# Nanobody substitutions against ribosomal protein bS20

The target is the bacterial small ribosomal subunit protein bS20.

Target sequence: MANIKQQKKRIRLAEKQRLRNRHAKSSIKTLFKRLEAQVADGQTDEAARTATFLTSRIDKAAAKGVLHKNNAAHKKSRVAHTLARLSA

Starting nanobody, numbered sequentially along the chain: EVQLVESGGGLVQAGGSLRLSCAASGFGFRFYPMGWYRQAPGKQRVVVASISDDGNTDYANSVKGRFTISRDNAKNTVYLQMNSLKPEDTAVYYCARLAFGRRGLETSWGQGTQVTVSS

Folding the sequences together gives this model.
Amino acid sequence: MANIKQQKKRIRLAEKQRLRNRHAKSSIKTLFKRLEAQVADGQTDEAARTATFLTSRIDKAAAKGVLHKNNAAHKKSRVAHTLARLSA
Amino acid sequence: EVQLVESGGGLVQAGGSLRLSCAASGFGFRFYPMGWYRQAPGKQRVVVASISDDGNTDYANSVKGRFTISRDNAKNTVYLQMNSLKPEDTAVYYCARLAFGRRGLETSWGQGTQVTVSS
């Protein structure tokens, strides 16, 4: 009886963690789309603010294990690459 | 210390081709996006082409279809193949390492190599 209750709690906590991880990854994807649109429209100040926030979200996701550190490094490289278009 | 050394510039007739090379050292090359910029006389330095750490490329509209950026991580080298050159491509070409830091986009530059395209 006690093992069944503990197992149900562990399943619920695992599902909550999966949902939070999915939201974090979805937020990062949305921020990349916003950054790319801001850069395409020449919105230099907005793009810089978005890039700073996005970089912080990527770092937090890596610290929590939501992203592997190599994947986080690649995403941050993509931030820099996207911003480079504004120098045109 | 970041070092970028460009080579391969020169004088070429319109319609011709050149290949620029950029030897990189002093940093973890494979982790950084790289770019080629150019500066024509009296104008600002502008991006021509860029390549991400995993090989995705972007081009200025004026060079799309004529220029190809590539990288060789084993040689720490970035290339720019320039085909169908036009007089308006005349500029000093700079290799760049791109990084995003606390001060925004931070770019390290090479010394530049002159490309001159004659009519």

All structures and binding effects described here come from computation, not from experimental measurement.

## D53L

The substitution D53L puts leucine in the nanobody's CDR2, and predicted affinity decreases relative to the parent, here the starting design. The parent's aspartate lies against target H74 and S77 and hydrogen bonds to both. Leucine is similar in size but has no polar side-chain atoms, so it probably forfeits those bonds. The mutant cannot be placed reliably on the target, and D53 stays.

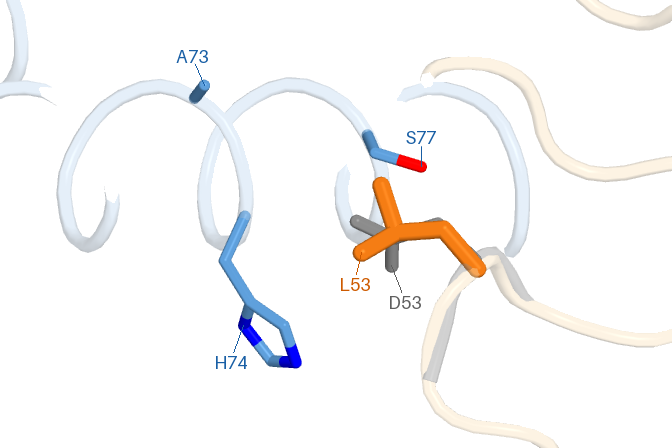
D53L beside target A73, H74 and S77, with the old side chain in gray, the new one in orange and target residues in blue. These views use one predicted model apiece and draw its polar contacts as dashes; some don't hold up in repeat predictions, and the text doesn't count them.

## D53E

With D53E at the same CDR2 position, the modelled interaction gets weaker. Glutamate keeps the negative charge but carries it one methylene farther from the backbone. No dependable structure emerges for this mutant. A reasonable inference is that charge alone is insufficient, and that bonding to target H74 and S77 depends on the reach of aspartate.

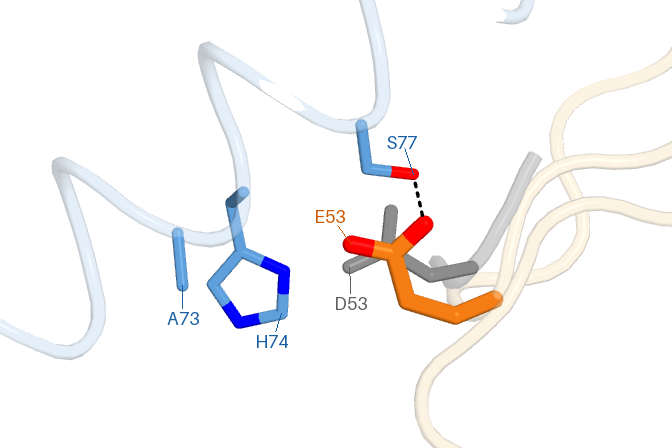
D53E shown with target residues A73, H74 and S77.

## D53S

Serine replaces the same aspartate in D53S, and the modelled interface deteriorates. A hydroxyl can hydrogen bond, but this short, neutral side chain may be unable to engage target H74 and S77 together. The mutant's binding geometry is uncertain. Taken with leucine and glutamate, it suggests that the site favors aspartate's combination of length and chemistry.

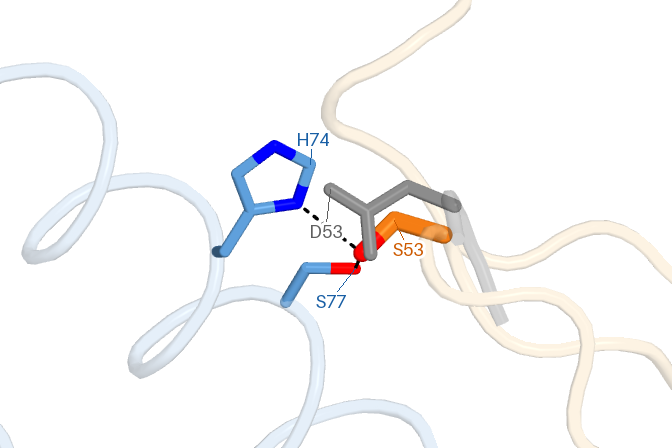
D53S next to H74 and S77 of the target.

## S52D

Predicted affinity decreases when S52D introduces an aspartate one position earlier in CDR2. The parent's small serine rests against target H81, whereas the mutant has no trustworthy placement. A larger, charged group may crowd the histidine or sit unfavorably beside the nanobody's own D53. The parent is unchanged.

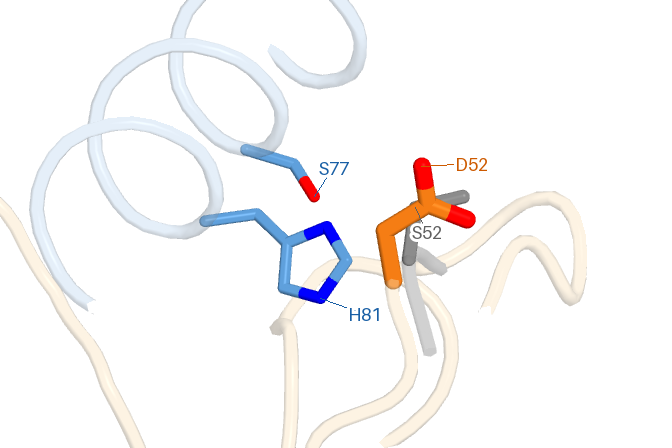
S52D with target S77 and H81.

## I51V

I51V shortens a CDR2 side chain by one carbon and leaves predicted affinity about the same. In the parent, I51 hydrogen bonds to target H81 through its backbone; valine only grazes that histidine. The bond thus drops out with no evident cost, which suggests that it contributes little. The substitution is not carried forward.

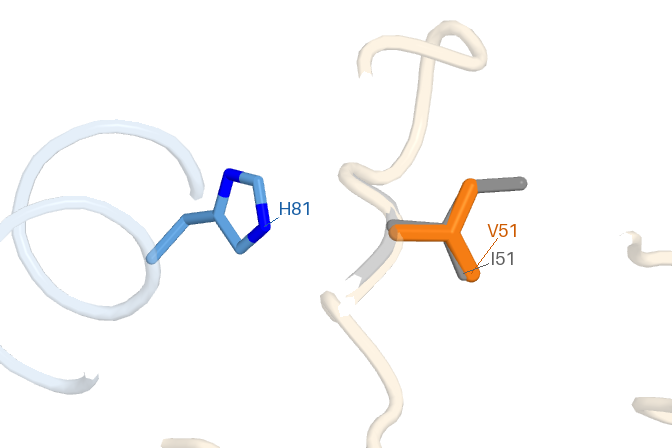
I51V and target residue H81.

## P33H

In CDR1, P33H exchanges proline for histidine, and the modelled interface deteriorates. The compact proline ring sits against target S77 and H81, which lie one helical turn apart. A bulkier, polar imidazole plausibly fits poorly so close to the helix, although the mutant's position is too uncertain to show a specific clash.

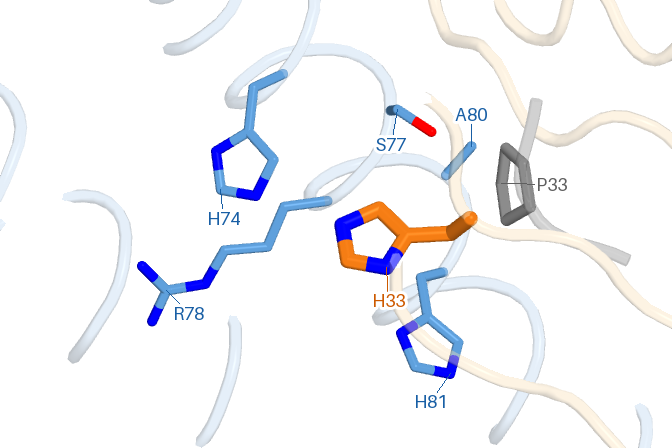
P33H among target residues H74, S77, R78, A80 and H81.

## S50A

The CDR2 substitution S50A makes the modelled interaction weaker. S50 both touches target H81 and hydrogen bonds to it, and alanine differs only in lacking the hydroxyl. The mutant yields no reliable complex, but so small a chemical change points to that hydrogen bond as a useful part of the interface. S50 is retained.

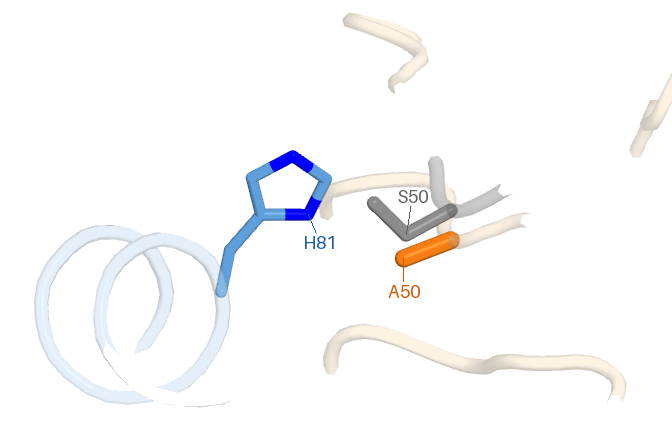
S50A beside H81 of the target.

## P33V

P33V places valine in CDR1, and predicted affinity decreases. It is unclear how this mutant would sit on the target, so any replacement for proline's contacts with target S77 and H81 is unknown. Valine is nonpolar and close to proline in size, so bulk and polarity cannot readily explain both this result and P33H. The ring's shape, or its restraint on the backbone, may be what matters.

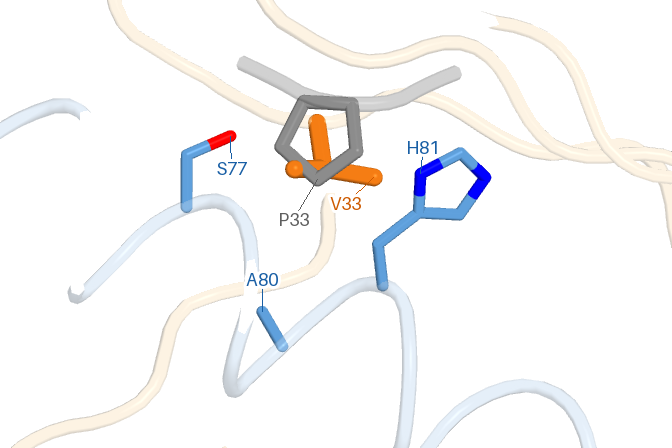
P33V shown with target S77, A80 and H81.

## S52G

S52G removes a CDR2 side chain altogether, and the modelled interface improves. Where serine presses against target H81, glycine makes only glancing contact. Other contacts also disappear: nanobody V46 with target A88, nanobody L98 with target A84, and the backbone hydrogen bond from nanobody I51 to target H81.

These losses do not explain the gain. Glycine may relieve crowding near the histidine or let the loop adopt a more comfortable backbone conformation. This mutant becomes the parent.

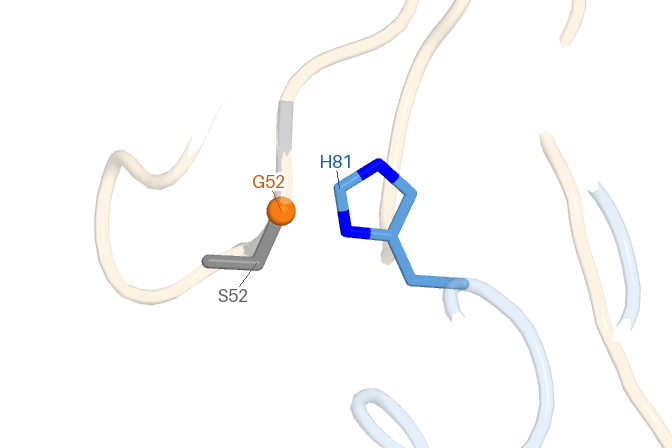
S52G next to target H81.

## D58N

On the S52G parent, D58N turns a CDR2 carboxylate into an amide, with essentially no change in predicted affinity. Aspartate lies against target R85 and forms a salt bridge with it. Asparagine keeps the packing, loses the charge pairing and hydrogen bonds to target H81. Elsewhere, the backbone of nanobody I51 regains its bond to H81, and nanobody L105 gains contact with target A84. The gains and the loss appear to offset each other, and D58 stays.

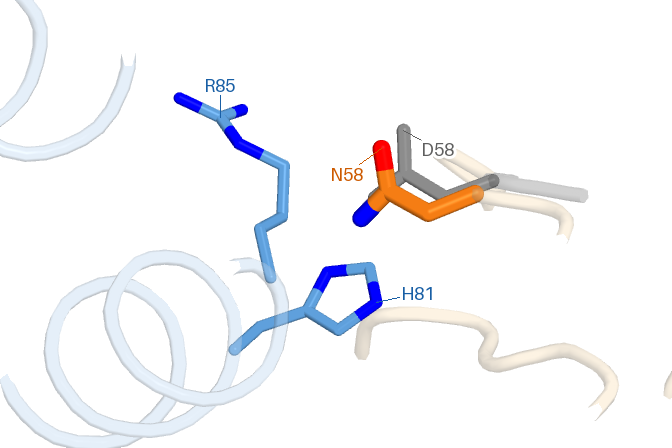
D58N with target residues H81 and R85.

## G52E

The modelled interaction gets much weaker when G52E puts glutamate into CDR2. The parent's glycine just brushes target H81, and no credible arrangement is found for the mutant. Glycine fares better than serine here, while both acidic residues fare worse than their parents. That pattern fits a shortage of room, although size and negative charge are not tested separately.

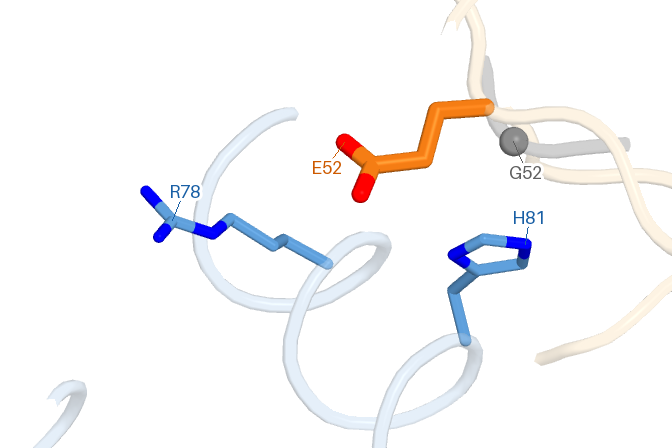
G52E beside target R78 and H81.

## P33H revisited

P33H is now made in CDR1 of the S52G parent, and predicted affinity decreases sharply. In this parent, proline fits against target S77, A80 and H81; the histidine mutant again lacks a well-defined binding position. Whatever room glycine provides in CDR2, it does not seem to make histidine acceptable in CDR1. P33 remains.

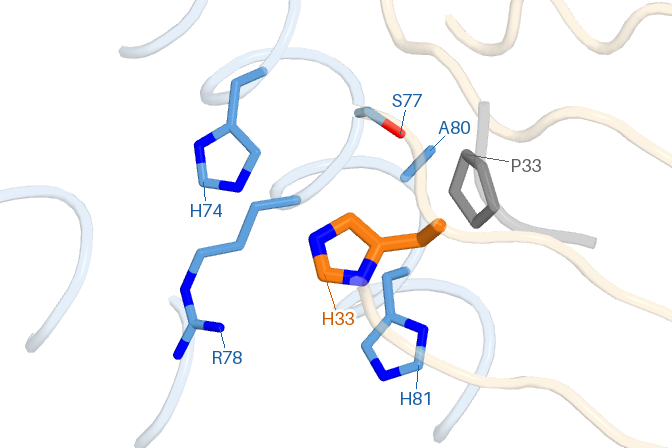
P33H shown with H74, S77, R78, A80 and H81 of the target.

## F31Q

F31Q replaces an aromatic CDR1 residue with glutamine, and predicted affinity increases. The parent's phenylalanine leans on target N70, A73 and H74, while its backbone hydrogen bonds to target S77. Glutamine keeps the backbone bond and gives up the packing, and nanobody L98 recovers its contact with target A84.

A large hydrophobic ring may be an awkward match for this partly polar patch, and removing it may let the nanobody settle differently along the helix. F31Q joins S52G in the parent.

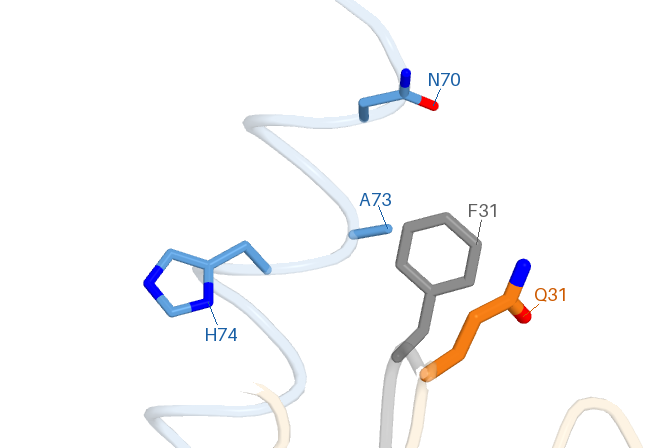
F31Q with target N70, A73 and H74.

## F100V

In CDR3, F100V swaps phenylalanine for valine, and the modelled interaction gets stronger. Phenylalanine spans two helical stretches of the target, touching A51, T52 and T55 on one and V79, A80 and L83 on the other. Valine retains only A51, V79 and A80. However, the backbones of nanobody G101 and G104 now hydrogen bond to target T52. Nanobody P33 also gains contact with target A80, while L98 loses its packing against target A84.

The smaller side chain probably lets CDR3 approach T52 while still covering the nonpolar patch between the helices. F100V is carried forward with S52G and F31Q.

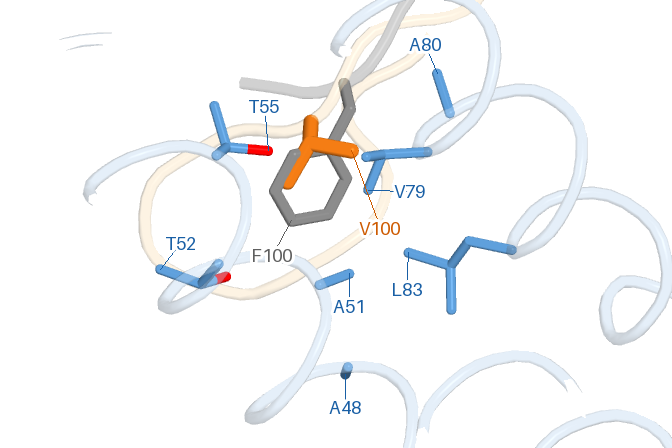
F100V among target residues A48, A51, T52, T55, V79, A80 and L83.

## Q31L

Predicted affinity holds roughly steady with Q31L in CDR1. In the current parent, glutamine only skims target A73 and S77, and leucine does the same. Nanobody framework residue V47 gains a contact with target S87, to no clear benefit. Since polar and nonpolar residues perform alike here, the earlier gain from F31Q may owe more to removing the ring than to adding an amide. The parent keeps Q31.

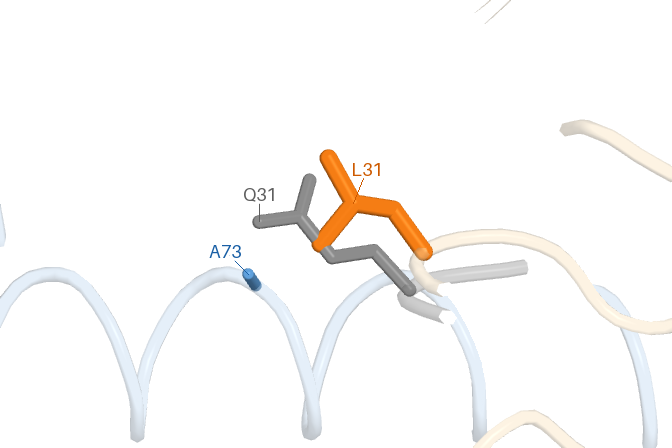
Q31L next to target A73.

## L98I

L98I moves the branch point of a CDR3 side chain, and the modelled interaction is about as strong as before. Leucine makes marginal contact with target A80 and A84, whereas isoleucine sits more closely against both. Nanobody V47 also meets target S87. The added packing brings no clear advantage, suggesting that these contacts are secondary, and L98 stays.

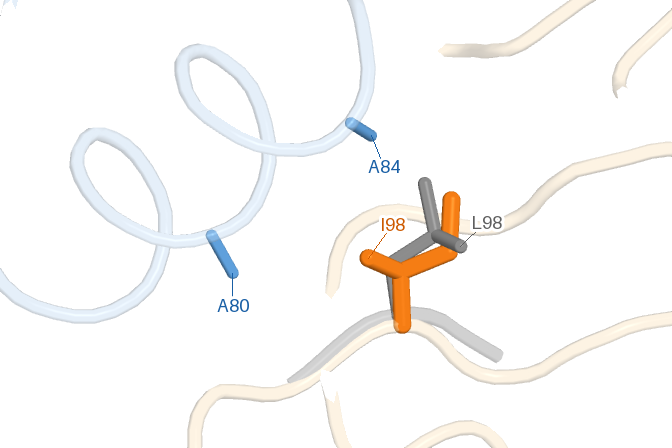
L98I with A80 and A84 of the target.

## I51L

With I51L in CDR2, the modelled interface neither improves nor deteriorates appreciably. Both isoleucine and leucine lie at the very edge of contact with target H81. Together with I51V, this suggests that the position tolerates different aliphatic shapes because its side chain does little at the interface. The substitution is not kept.

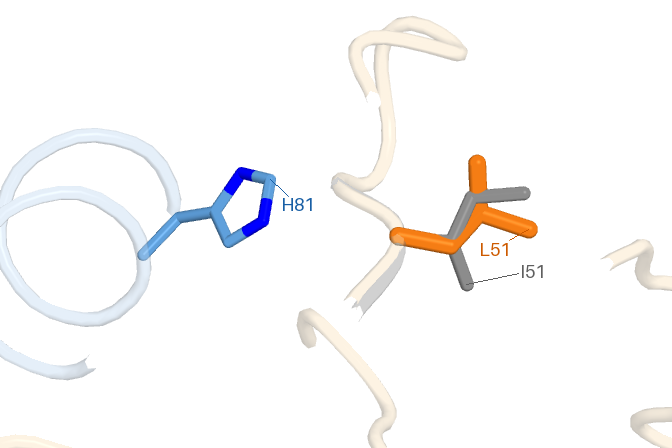
I51L shown beside target H81.

## The design with F31Q, S52G and F100V

The best design overall combines F31Q, S52G and F100V. Its modelled interface is greatly improved over that of the starting nanobody and is predicted with confidence.

Final sequence: EVQLVESGGGLVQAGGSLRLSCAASGFGFRQYPMGWYRQAPGKQRVVVASIGDDGNTDYANSVKGRFTISRDNAKNTVYLQMNSLKPEDTAVYYCARLAVGRRGLETSWGQGTQVTVSS

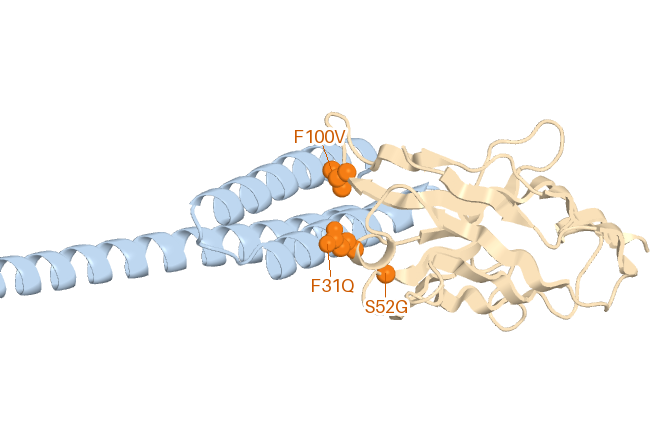
The whole complex, with the target in pale blue, the nanobody in pale orange and the substitutions F31Q, S52G and F100V as orange spheres.

## What the predictions favor against bS20

The predictions favor short polar side chains facing target H74, S77 and H81. Nanobody D53 hydrogen bonds to the first two and S50 to the third, while P33 fits against target S77, A80 and H81. Every replacement tried at these three nanobody positions lowers predicted affinity, even conservative ones. Farther along the helix, nanobody D58 pairs with target R85 and bonds to H81, though asparagine serves about equally. Framework Y37 hydrogen bonds to target S87, but its importance is untested.

In CDR3, the models prefer compact, hydrophobic valine to phenylalanine at position 100, against target A51, V79 and A80. With valine there, the loop's backbone bonds to target T52, and nanobody L105 covers target L83 and A84. Nanobody position 52 does best as glycine, position 31 accepts glutamine or leucine, and positions 51 and 98 tolerate the aliphatic swaps tried.

The predictions argue against acidic residues at position 52, phenylalanine at 31 or 100, and disturbing P33, S50 or D53. They also give no support to adding bulk merely to gain contacts: each retained substitution makes a side chain smaller and reduces its own packing against the target.